# Mutating a minibinder against a Tsi6 domain-containing protein

A tryptophan, the bulkiest side chain in the site, sits on a helix of this gammaproteobacterial Tsi6 domain-containing protein. The surrounding site is mostly helical and mixes leucines and histidines with glutamines and acidic residues.

Target sequence: MTATDRLSLLQYEHLGLDDVAAAEFKVALGELRKLALGDRYEHHAALHLGDIAEAENRQQLDQTKNWGIGFLQGLTCAQTLTEEQVRALRGVFQAAAKRSLARMPG

Starting 69-residue minibinder: SSPRVAGKVERMHEMIDYLRESGAISAKDAEEHKAKVDEIAARLEAAGKSDSDIIFALVMYRRRILAPL

The predicted pose of the binder on its target:
């Protein structure tokens, strides 16, 4: 078993997530995998999605969103993905953040 | 320690054990990560941090374990 395969499996299953976070992560992971970005980008994007899914309050959500934005900006600067791919990935992060926010009171 | 924090620590240990069993990390690294998870939880509980803050710190440590793999 390669390290990439093990990482992909662990990121996409349950990374110590509670049941609610795990359910949201599985939805976000499904959206991420449809983008077919390649294992390296998928790995790091999935870590951000897991963090967003585990946010319990607005402060934590804002922090995890900002880390995701930084990741997206890094991808843009490196020009390793097309504009369309980065836009699609941003949409996946935005949808995940909206799900997490909807779970919070208020 | 609270049940919520204890539960998160347990899930982190299970993840670390799975990484060791799968060959993603060595037995030595697994023990070091488990010790660090325990240390983070104990230190923040002693500092009076909320369960949510402690759990979030453990989520941040998860990234330290997984990102380099």
């Amino acid at each position: 078993m390669t390290a990439t395969d093990r990482l992909s499996l662990l990121q996409y299953e349950h990374l110590g997530l509670d049941d609610v976070a795990a359910a949201e992560f599985k939805v976000a992971l499904g959206e991420l995998r449809k983008l077919a970005l390649g294992d390296r980008y998928e790995h790091h994007a999935a870590l951000h999605l897991g963090d967003i899914a585990e946010a319990e309050n607005r402060q934590q959500l804002d922090q995890t969103k900002n880390w995701g934005i930084g990741f997206l900006q890094g991808l843009t600067c490196a020009q390793t993905l097309t504009e369309e791919q980065v836009r699609a990935l941003r949409g996946v992060f935005q949808a995940a953040a909206k799900r997490s926010l909807a779970r919070m009171p208020g | 320690s609270s049940p919520r924090v204890a539960g998160k620590v347990e899930r982190m240990h299970e993840m670390i054990d799975y990484l060791r069993e799968s060959g993603a990390i060595s037995a030595k690294d697994a023990e070091e990560h488990k010790a660090k998870v325990d240390e983070i939880a104990a230190r923040l509980e002693a500092a009076g941090k909320s369960d949510s803050d402690i759990i979030f710190a453990l989520v941040m440590y998860r990234r330290r374990i997984l990102a380099p793999l």

Nothing here is measured; all structures and effects on binding are computed predictions.

In the starting model, binder helix 1 runs past target Leu9, Leu10, Leu15 and Gly16 and forms salt bridges with target Glu54 and Glu56. Binder helix 3 covers the target from His43 to Trp67. Each variant is made from the incumbent, the best design so far, and compared with it.

## Variant 1: Arg4Thr/Ser22His/Asp53Ala

Arg4Thr/Ser22His/Asp53Ala has diminished predicted affinity versus the incumbent. In binder helix 1, Thr4 loses arginine's salt bridge to target Glu56, while position 22 makes no lasting contact either way. In helix 3, Ala53 gives up a faint contact with target Gln60. The salt bridge is the most visible loss, but no mutation can be blamed individually.

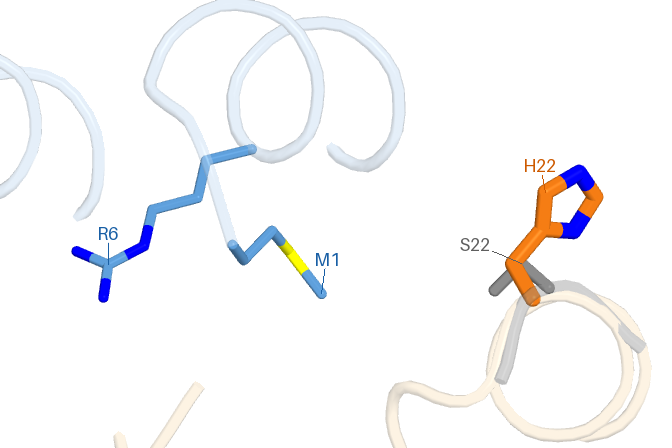
Binder Ser22His near target Met1 and Arg6, with the old side chain gray, the new one orange and target residues blue. In every panel, a dashed line is a polar contact in that particular model; only those that persist from model to model count as bonds in the text.

## Variant 2: Leu19Val/Val59Ile/Arg63His

Computed against the incumbent, Leu19Val/Val59Ile/Arg63His is positive for binding. In helix 3, binder Arg63 has a salt bridge to target Asp51 and a hydrogen bond to target His48. Its replacement hydrogen-bonds to Asp51 and rests against target Leu47 and His48. Binder Ile59 keeps valine's contacts with target Asp51 and Glu54, while Val19 in helix 1 leaves target Leu10 and only grazes Leu9.

A closer fit along helix 3 may explain the gain, though no mutation is isolated. All three carry forward.

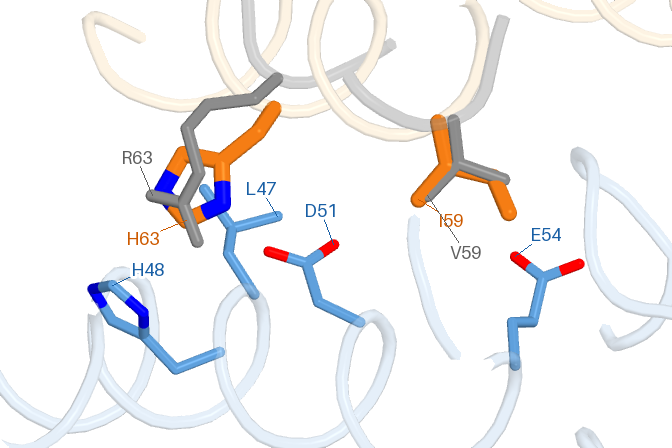
Binder Arg63His and Val59Ile with target Leu47, His48, Asp51 and Glu54.

## Variant 3: Phe56Tyr/Ile59Val/Leu66Glu

The predicted binding outcome for Phe56Tyr/Ile59Val/Leu66Glu is a large loss against the incumbent. The variant cannot be placed reliably, so its contacts are unknown. All three mutations alter binder helix 3, where Phe56 meets target Gln60, Gln63 and Thr64, Ile59 meets target Asp51 and Glu54, and Leu66 meets target Leu47. Making this face less hydrophobic plausibly undermines its packing.

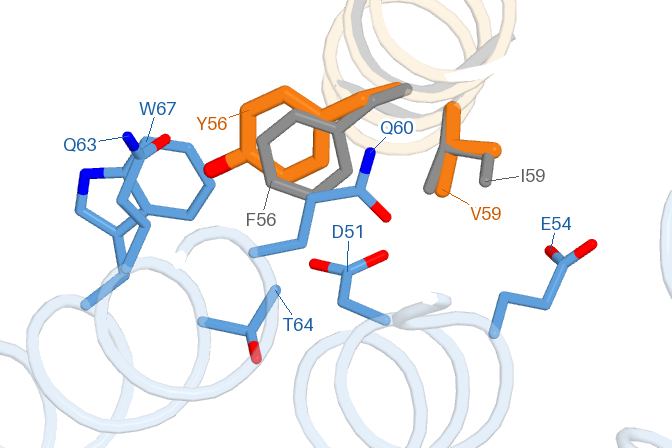
Binder Phe56Tyr and Ile59Val, laid onto the incumbent's pose, with target Asp51, Glu54, Gln60, Gln63, Thr64 and Trp67.

## Variant 4: Leu66Asn

What Leu66Asn does to modelled binding, relative to the incumbent, is reduce it sharply. Like leucine, binder Asn66 lies against target Leu47 and hydrogen-bonds through its backbone to target His43. The contacts at this end of helix 3 therefore do not explain the drop.

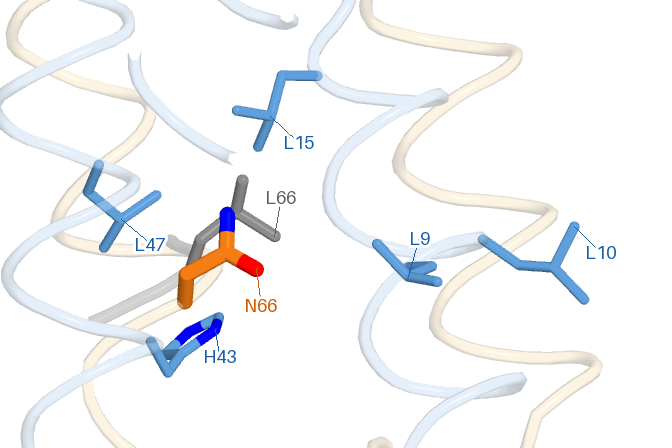
Binder Leu66Asn with target Leu9, Leu10, Leu15, His43 and Leu47.

## Variant 5: Ala67Leu

With Ala67Leu, binding is expected to decrease relative to the incumbent. Binder Ala67, late in helix 3, only brushes target His43, His44 and Leu47, whereas leucine presses against the latter two. The added contact does not help, perhaps because the larger side chain crowds this spot.

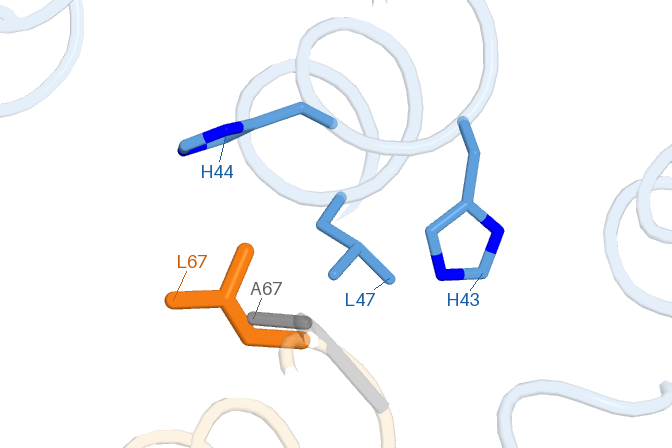
Binder Ala67Leu with target His43, His44 and Leu47.

## Variant 6: Arg4His

Arg4His has improved predicted affinity over the incumbent and carries forward. In binder helix 1, the salt bridge to target Glu56 fades to a glancing contact. Binder Ser52 trades its hydrogen bonds to target Glu56 and Gln60 for packing against Gln59, and binder Asp53 gains a hydrogen bond to target Gln63. The benefit may come from this adjustment of helix 3, since histidine itself contacts so little.

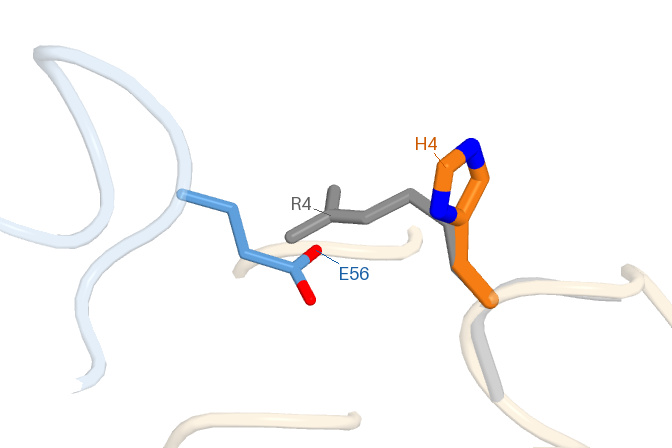
Binder Arg4His beside target Glu56, with the old binder laid onto the new pose.

## Variant 7: Glu14Ile/Ile55Thr/Ile59Val

Computed against the incumbent, Glu14Ile/Ile55Thr/Ile59Val is strongly negative for binding. Binder Ile14 and Thr55 only skim target His14 and Glu56, respectively, and Val59 loosens isoleucine's packing against target Asp51. The binder shifts, and its Phe56 loses target Trp67. Reduced bulk on helix 3 is a possible cause, although the mutations are not separated.

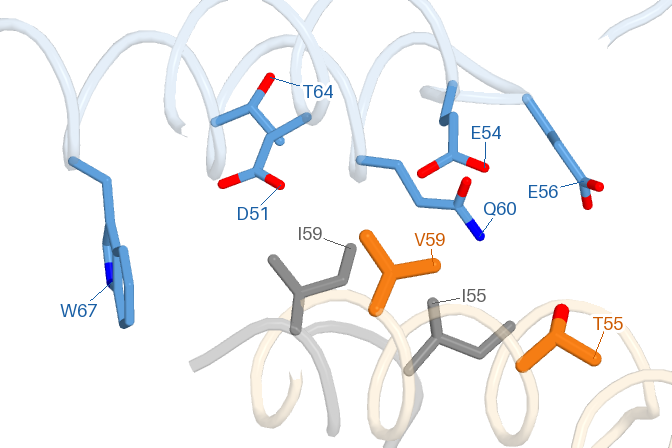
Binder Ile59Val and Ile55Thr with target Asp51, Glu54, Glu56, Gln60, Thr64 and Trp67.

## Variant 8: Tyr18Pro/Val19Ile/Arg62His

For Tyr18Pro/Val19Ile/Arg62His, the predicted outcome is a heavy loss of binding against the incumbent. No dependable complex emerges. Binder Tyr18 and Val19 have little or no target contact beforehand, but Arg62 in helix 3 forms salt bridges with target Asp51 and Glu54. A shorter, mostly neutral histidine is unlikely to replace these, and proline may also distort helix 1.

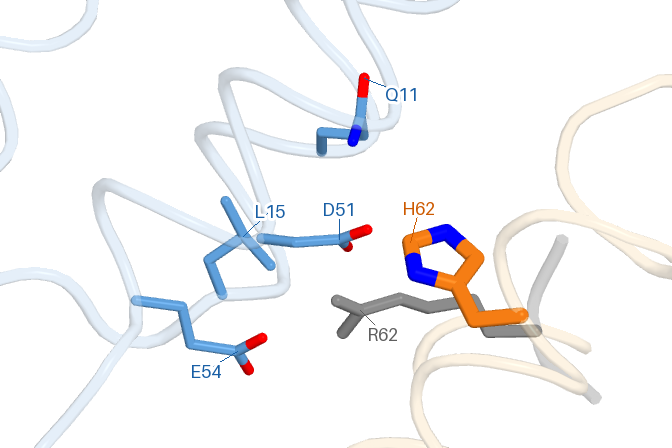
Binder Arg62His, laid onto the incumbent's pose, with target Gln11, Leu15, Asp51 and Glu54.

## Variant 9: Leu66Asn

What Leu66Asn does to the His4-bearing incumbent is greatly reduce its predicted binding. Binder Leu66 contacts target Leu47 and His43, but with asparagine the placement of the binder becomes uncertain. In this background, a polar amide may be a poor substitute for leucine against leucine.

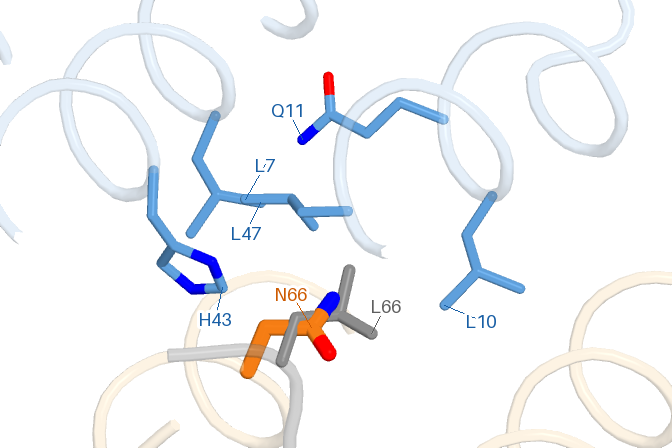
Binder Leu66Asn with target Leu7, Leu10, Gln11, His43 and Leu47.

## Variant 10: Met15Glu/Asp53Glu/Phe56Glu

With Met15Glu/Asp53Glu/Phe56Glu, binding is expected to fall far below the incumbent's. The new contacts cannot be assigned with confidence. Beforehand, binder Met15 rests on target His14, Asp53 hydrogen-bonds to target Gln63, and Phe56 covers target Gln63, Thr64 and Trp67. Turning two hydrophobic contacts into carboxylates probably suits this already acidic site badly.

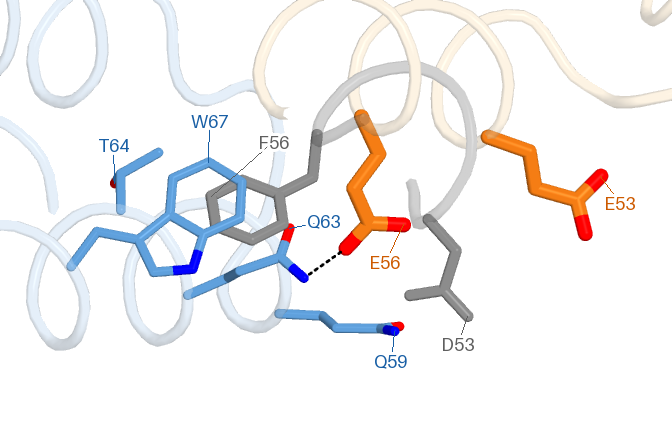
Binder Phe56Glu and Asp53Glu with target Gln59, Gln63, Thr64 and Trp67.

## Variant 11: Phe56Ser

Phe56Ser has greatly diminished predicted affinity versus the incumbent. Binder Ser56 hydrogen-bonds to target Gln63 but gives up the ring's packing against target Gln63, Thr64 and Trp67. Binder Asp53 also loses its hydrogen bond to that glutamine. This single mutation suggests that a small polar group cannot replace broad nonpolar coverage here.

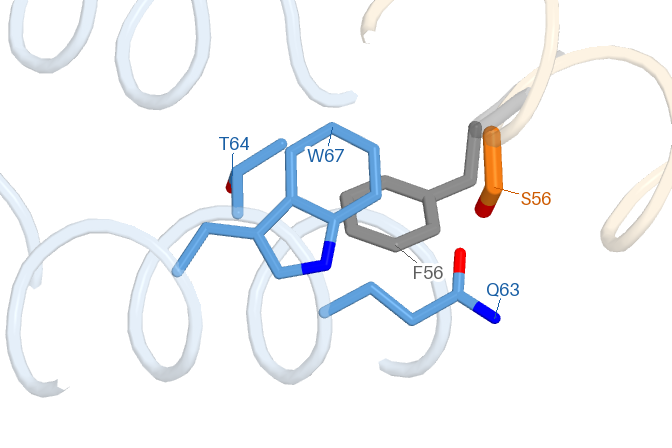
Binder Phe56Ser with target Gln63, Thr64 and Trp67.

## Variant 12: Arg11Leu/Tyr18Val/Asp53Thr

Computed against the incumbent, Arg11Leu/Tyr18Val/Asp53Thr is strongly negative for binding, and no trustworthy arrangement is found. In the incumbent, binder Arg11 and Tyr18 merely graze target Gly16 and Glu13, respectively, while binder Asp53 hydrogen-bonds to target Gln63. These modest contacts do not readily explain so large a loss.

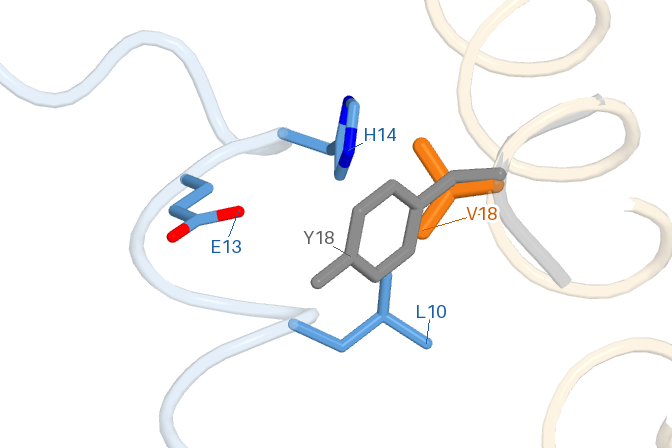
Binder Tyr18Val, laid onto the incumbent's pose, with target Leu10, Glu13 and His14.

## Variant 13: Arg43Glu

The predicted binding outcome for Arg43Glu is roughly a wash, and the incumbent stays. Binder position 43 lies in helix 2, and neither side chain engages the target, which probably explains why reversing its charge matters so little.

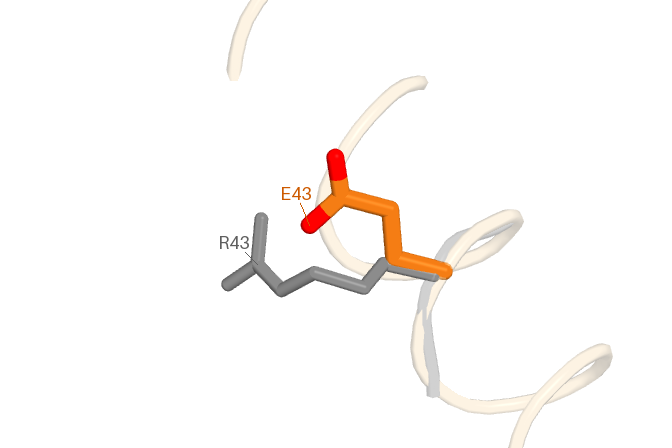
Binder Arg43Glu, with no target residue close enough to draw.

## Variant 14: His4Arg/Met60Pro/Leu66Asn

What His4Arg/Met60Pro/Leu66Asn does to predicted binding, relative to the incumbent, is improve it, and all three mutations carry forward. Binder Arg4 restores the salt bridge to target Glu56, and Pro60 sits against target Trp67 as methionine does. Binder Asn66 keeps target Leu47, packs against target His43 and hydrogen-bonds to it in place of the earlier backbone bond. The pose shifts, letting binder Lys8 hydrogen-bond to the backbone of target Leu15 and Gly16 and bringing binder Arg11 onto target His14.

Leu66Asn alone is strongly unfavorable in both earlier predictions, and His4Arg undoes an earlier gain, so context appears to matter. Proline may reshape helix 3 in a way that accommodates asparagine, but no variant isolates it.

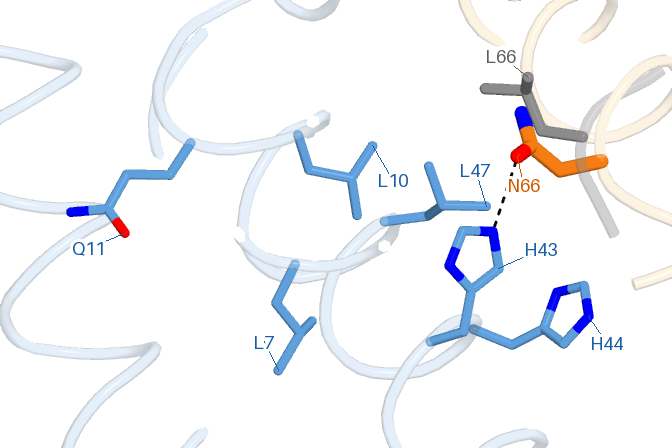
Binder Leu66Asn with target Leu7, Leu10, Gln11, His43, His44 and Leu47.

## Variant 15: Asn66Gln

With Asn66Gln, binding is expected to decrease relative to the incumbent. Binder Gln66 still hydrogen-bonds to target His43 and contacts target Leu47, but no longer packs against the histidine. The extra methylene may spoil a close fit.

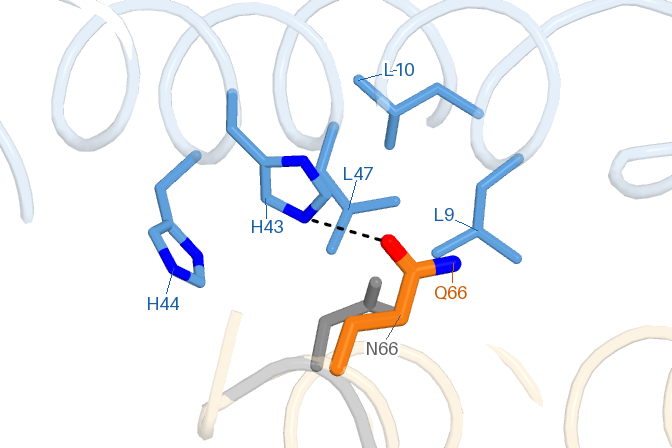
Binder Asn66Gln with target Leu9, Leu10, His43, His44 and Leu47.

## Variant 16: Glu14Asp/Met15Ile/Pro60Leu

Glu14Asp/Met15Ile/Pro60Leu has much lower predicted affinity than the incumbent. Binder positions 14 and 15 both leave target His14: Asp14 bonds to target Tyr12, and Ile15 just reaches target Leu9 and Glu13. Binder Leu60 still meets target Trp67, but the pose shifts and binder Lys8 loses its hydrogen bonds to the target backbone. Displacement of helix 1 may be the cost, whichever mutation drives it.

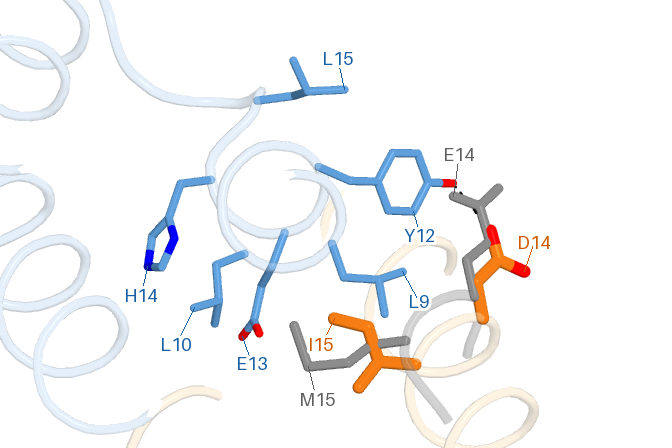
Binder Met15Ile and Glu14Asp with target Leu9, Leu10, Tyr12, Glu13, His14 and Leu15.

## Variant 17: Ser52Asp/Phe56Ile/Arg62Tyr

Computed against the incumbent, Ser52Asp/Phe56Ile/Arg62Tyr is severely negative for binding. The binder docks differently. Its Asp52 lacks serine's hydrogen bonds to target Glu56 and Gln60, and its Ile56 retains only target Gln63. Binder Tyr62 exchanges the salt bridges to target Asp51 and Glu54 for contacts with target Trp67, Gly70 and Phe71. Removing a positive charge and adding a negative one probably works against this acidic surface.

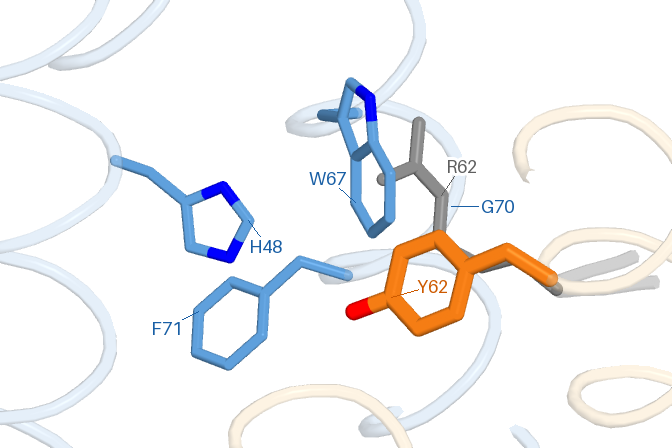
Binder Arg62Tyr with target His48, Trp67, Gly70 and Phe71, the old binder laid onto the new pose.

## Variant 18: Glu14His/Met15Gln/Ser52His

The modelled binding outcome for Glu14His/Met15Gln/Ser52His is a large loss against the incumbent. The binder's new His14 scarcely reaches the target's His14, and binder Gln15 keeps its packing there but loses the backbone hydrogen bond. Binder His52 bonds to target Glu56 but not Gln60. Binder Lys8 also releases the target backbone, and binder Arg62 loses its salt bridge to target Glu54. These scattered losses may add up.

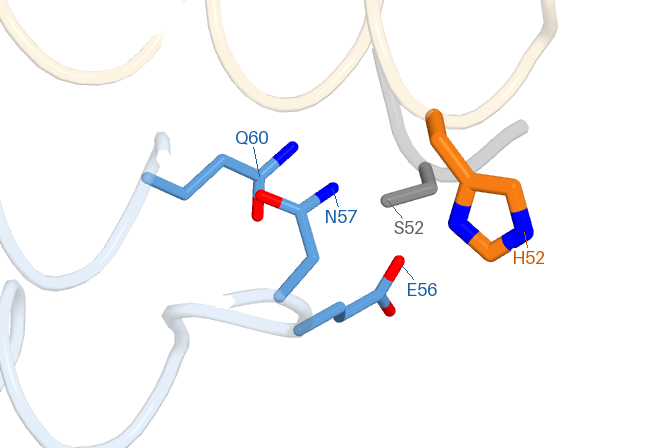
Binder Ser52His with target Glu56, Asn57 and Gln60.

## Leu19Val/Val59Ile/Met60Pro/Arg63His/Leu66Asn

The best design overall is variant 14, which carries these net mutations and is predicted to bind far better than the start, with a confidently modelled interface.

Final sequence: SSPRVAGKVERMHEMIDYVRESGAISAKDAEEHKAKVDEIAARLEAAGKSDSDIIFALIPYRHRINAPL

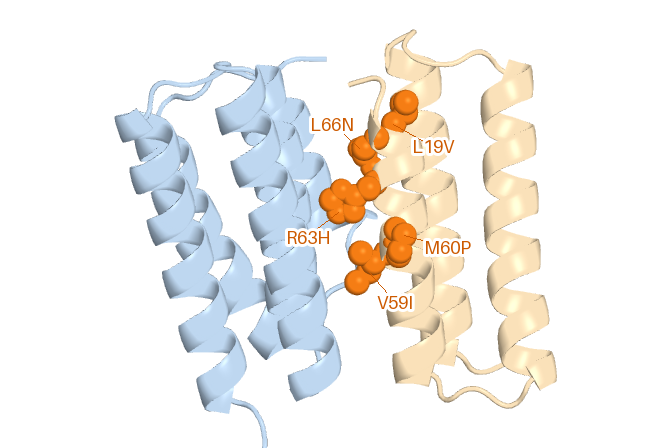
The final complex, with the target pale blue, the binder pale orange and side chains that differ from the start as orange spheres.

## What this target wants from a binder

The predictions favor an interface carried by binder helix 3. They prefer phenylalanine at 56 over target Gln63, Thr64 and Trp67, and arginine at 62 against target Asp51 and Glu54, although only the phenylalanine is tested alone. The favored set also includes binder Ser52 for hydrogen bonds to target Glu56 and Gln60, and binder Ile59 and His63 for packing around target Asp51. Beside target His43 and Leu47, binder position 66 favors leucine in the Met60 designs; asparagine is favored only alongside Pro60 and Arg4, where it outperforms glutamine.

On binder helix 1, the best model uses positively charged Lys8 at target Glu54 and the Leu15–Gly16 backbone, with binder Arg11, Glu14 and Met15 around target His14. The binder's Arg4 salt bridge appears dispensable in some contexts.

The predictions argue against small or acidic residues at binder position 56 and extra bulk at 67. With less certainty, because the mutations come in groups, they also disfavor shrinking Ile59, replacing Met15 or removing the charge of Arg62.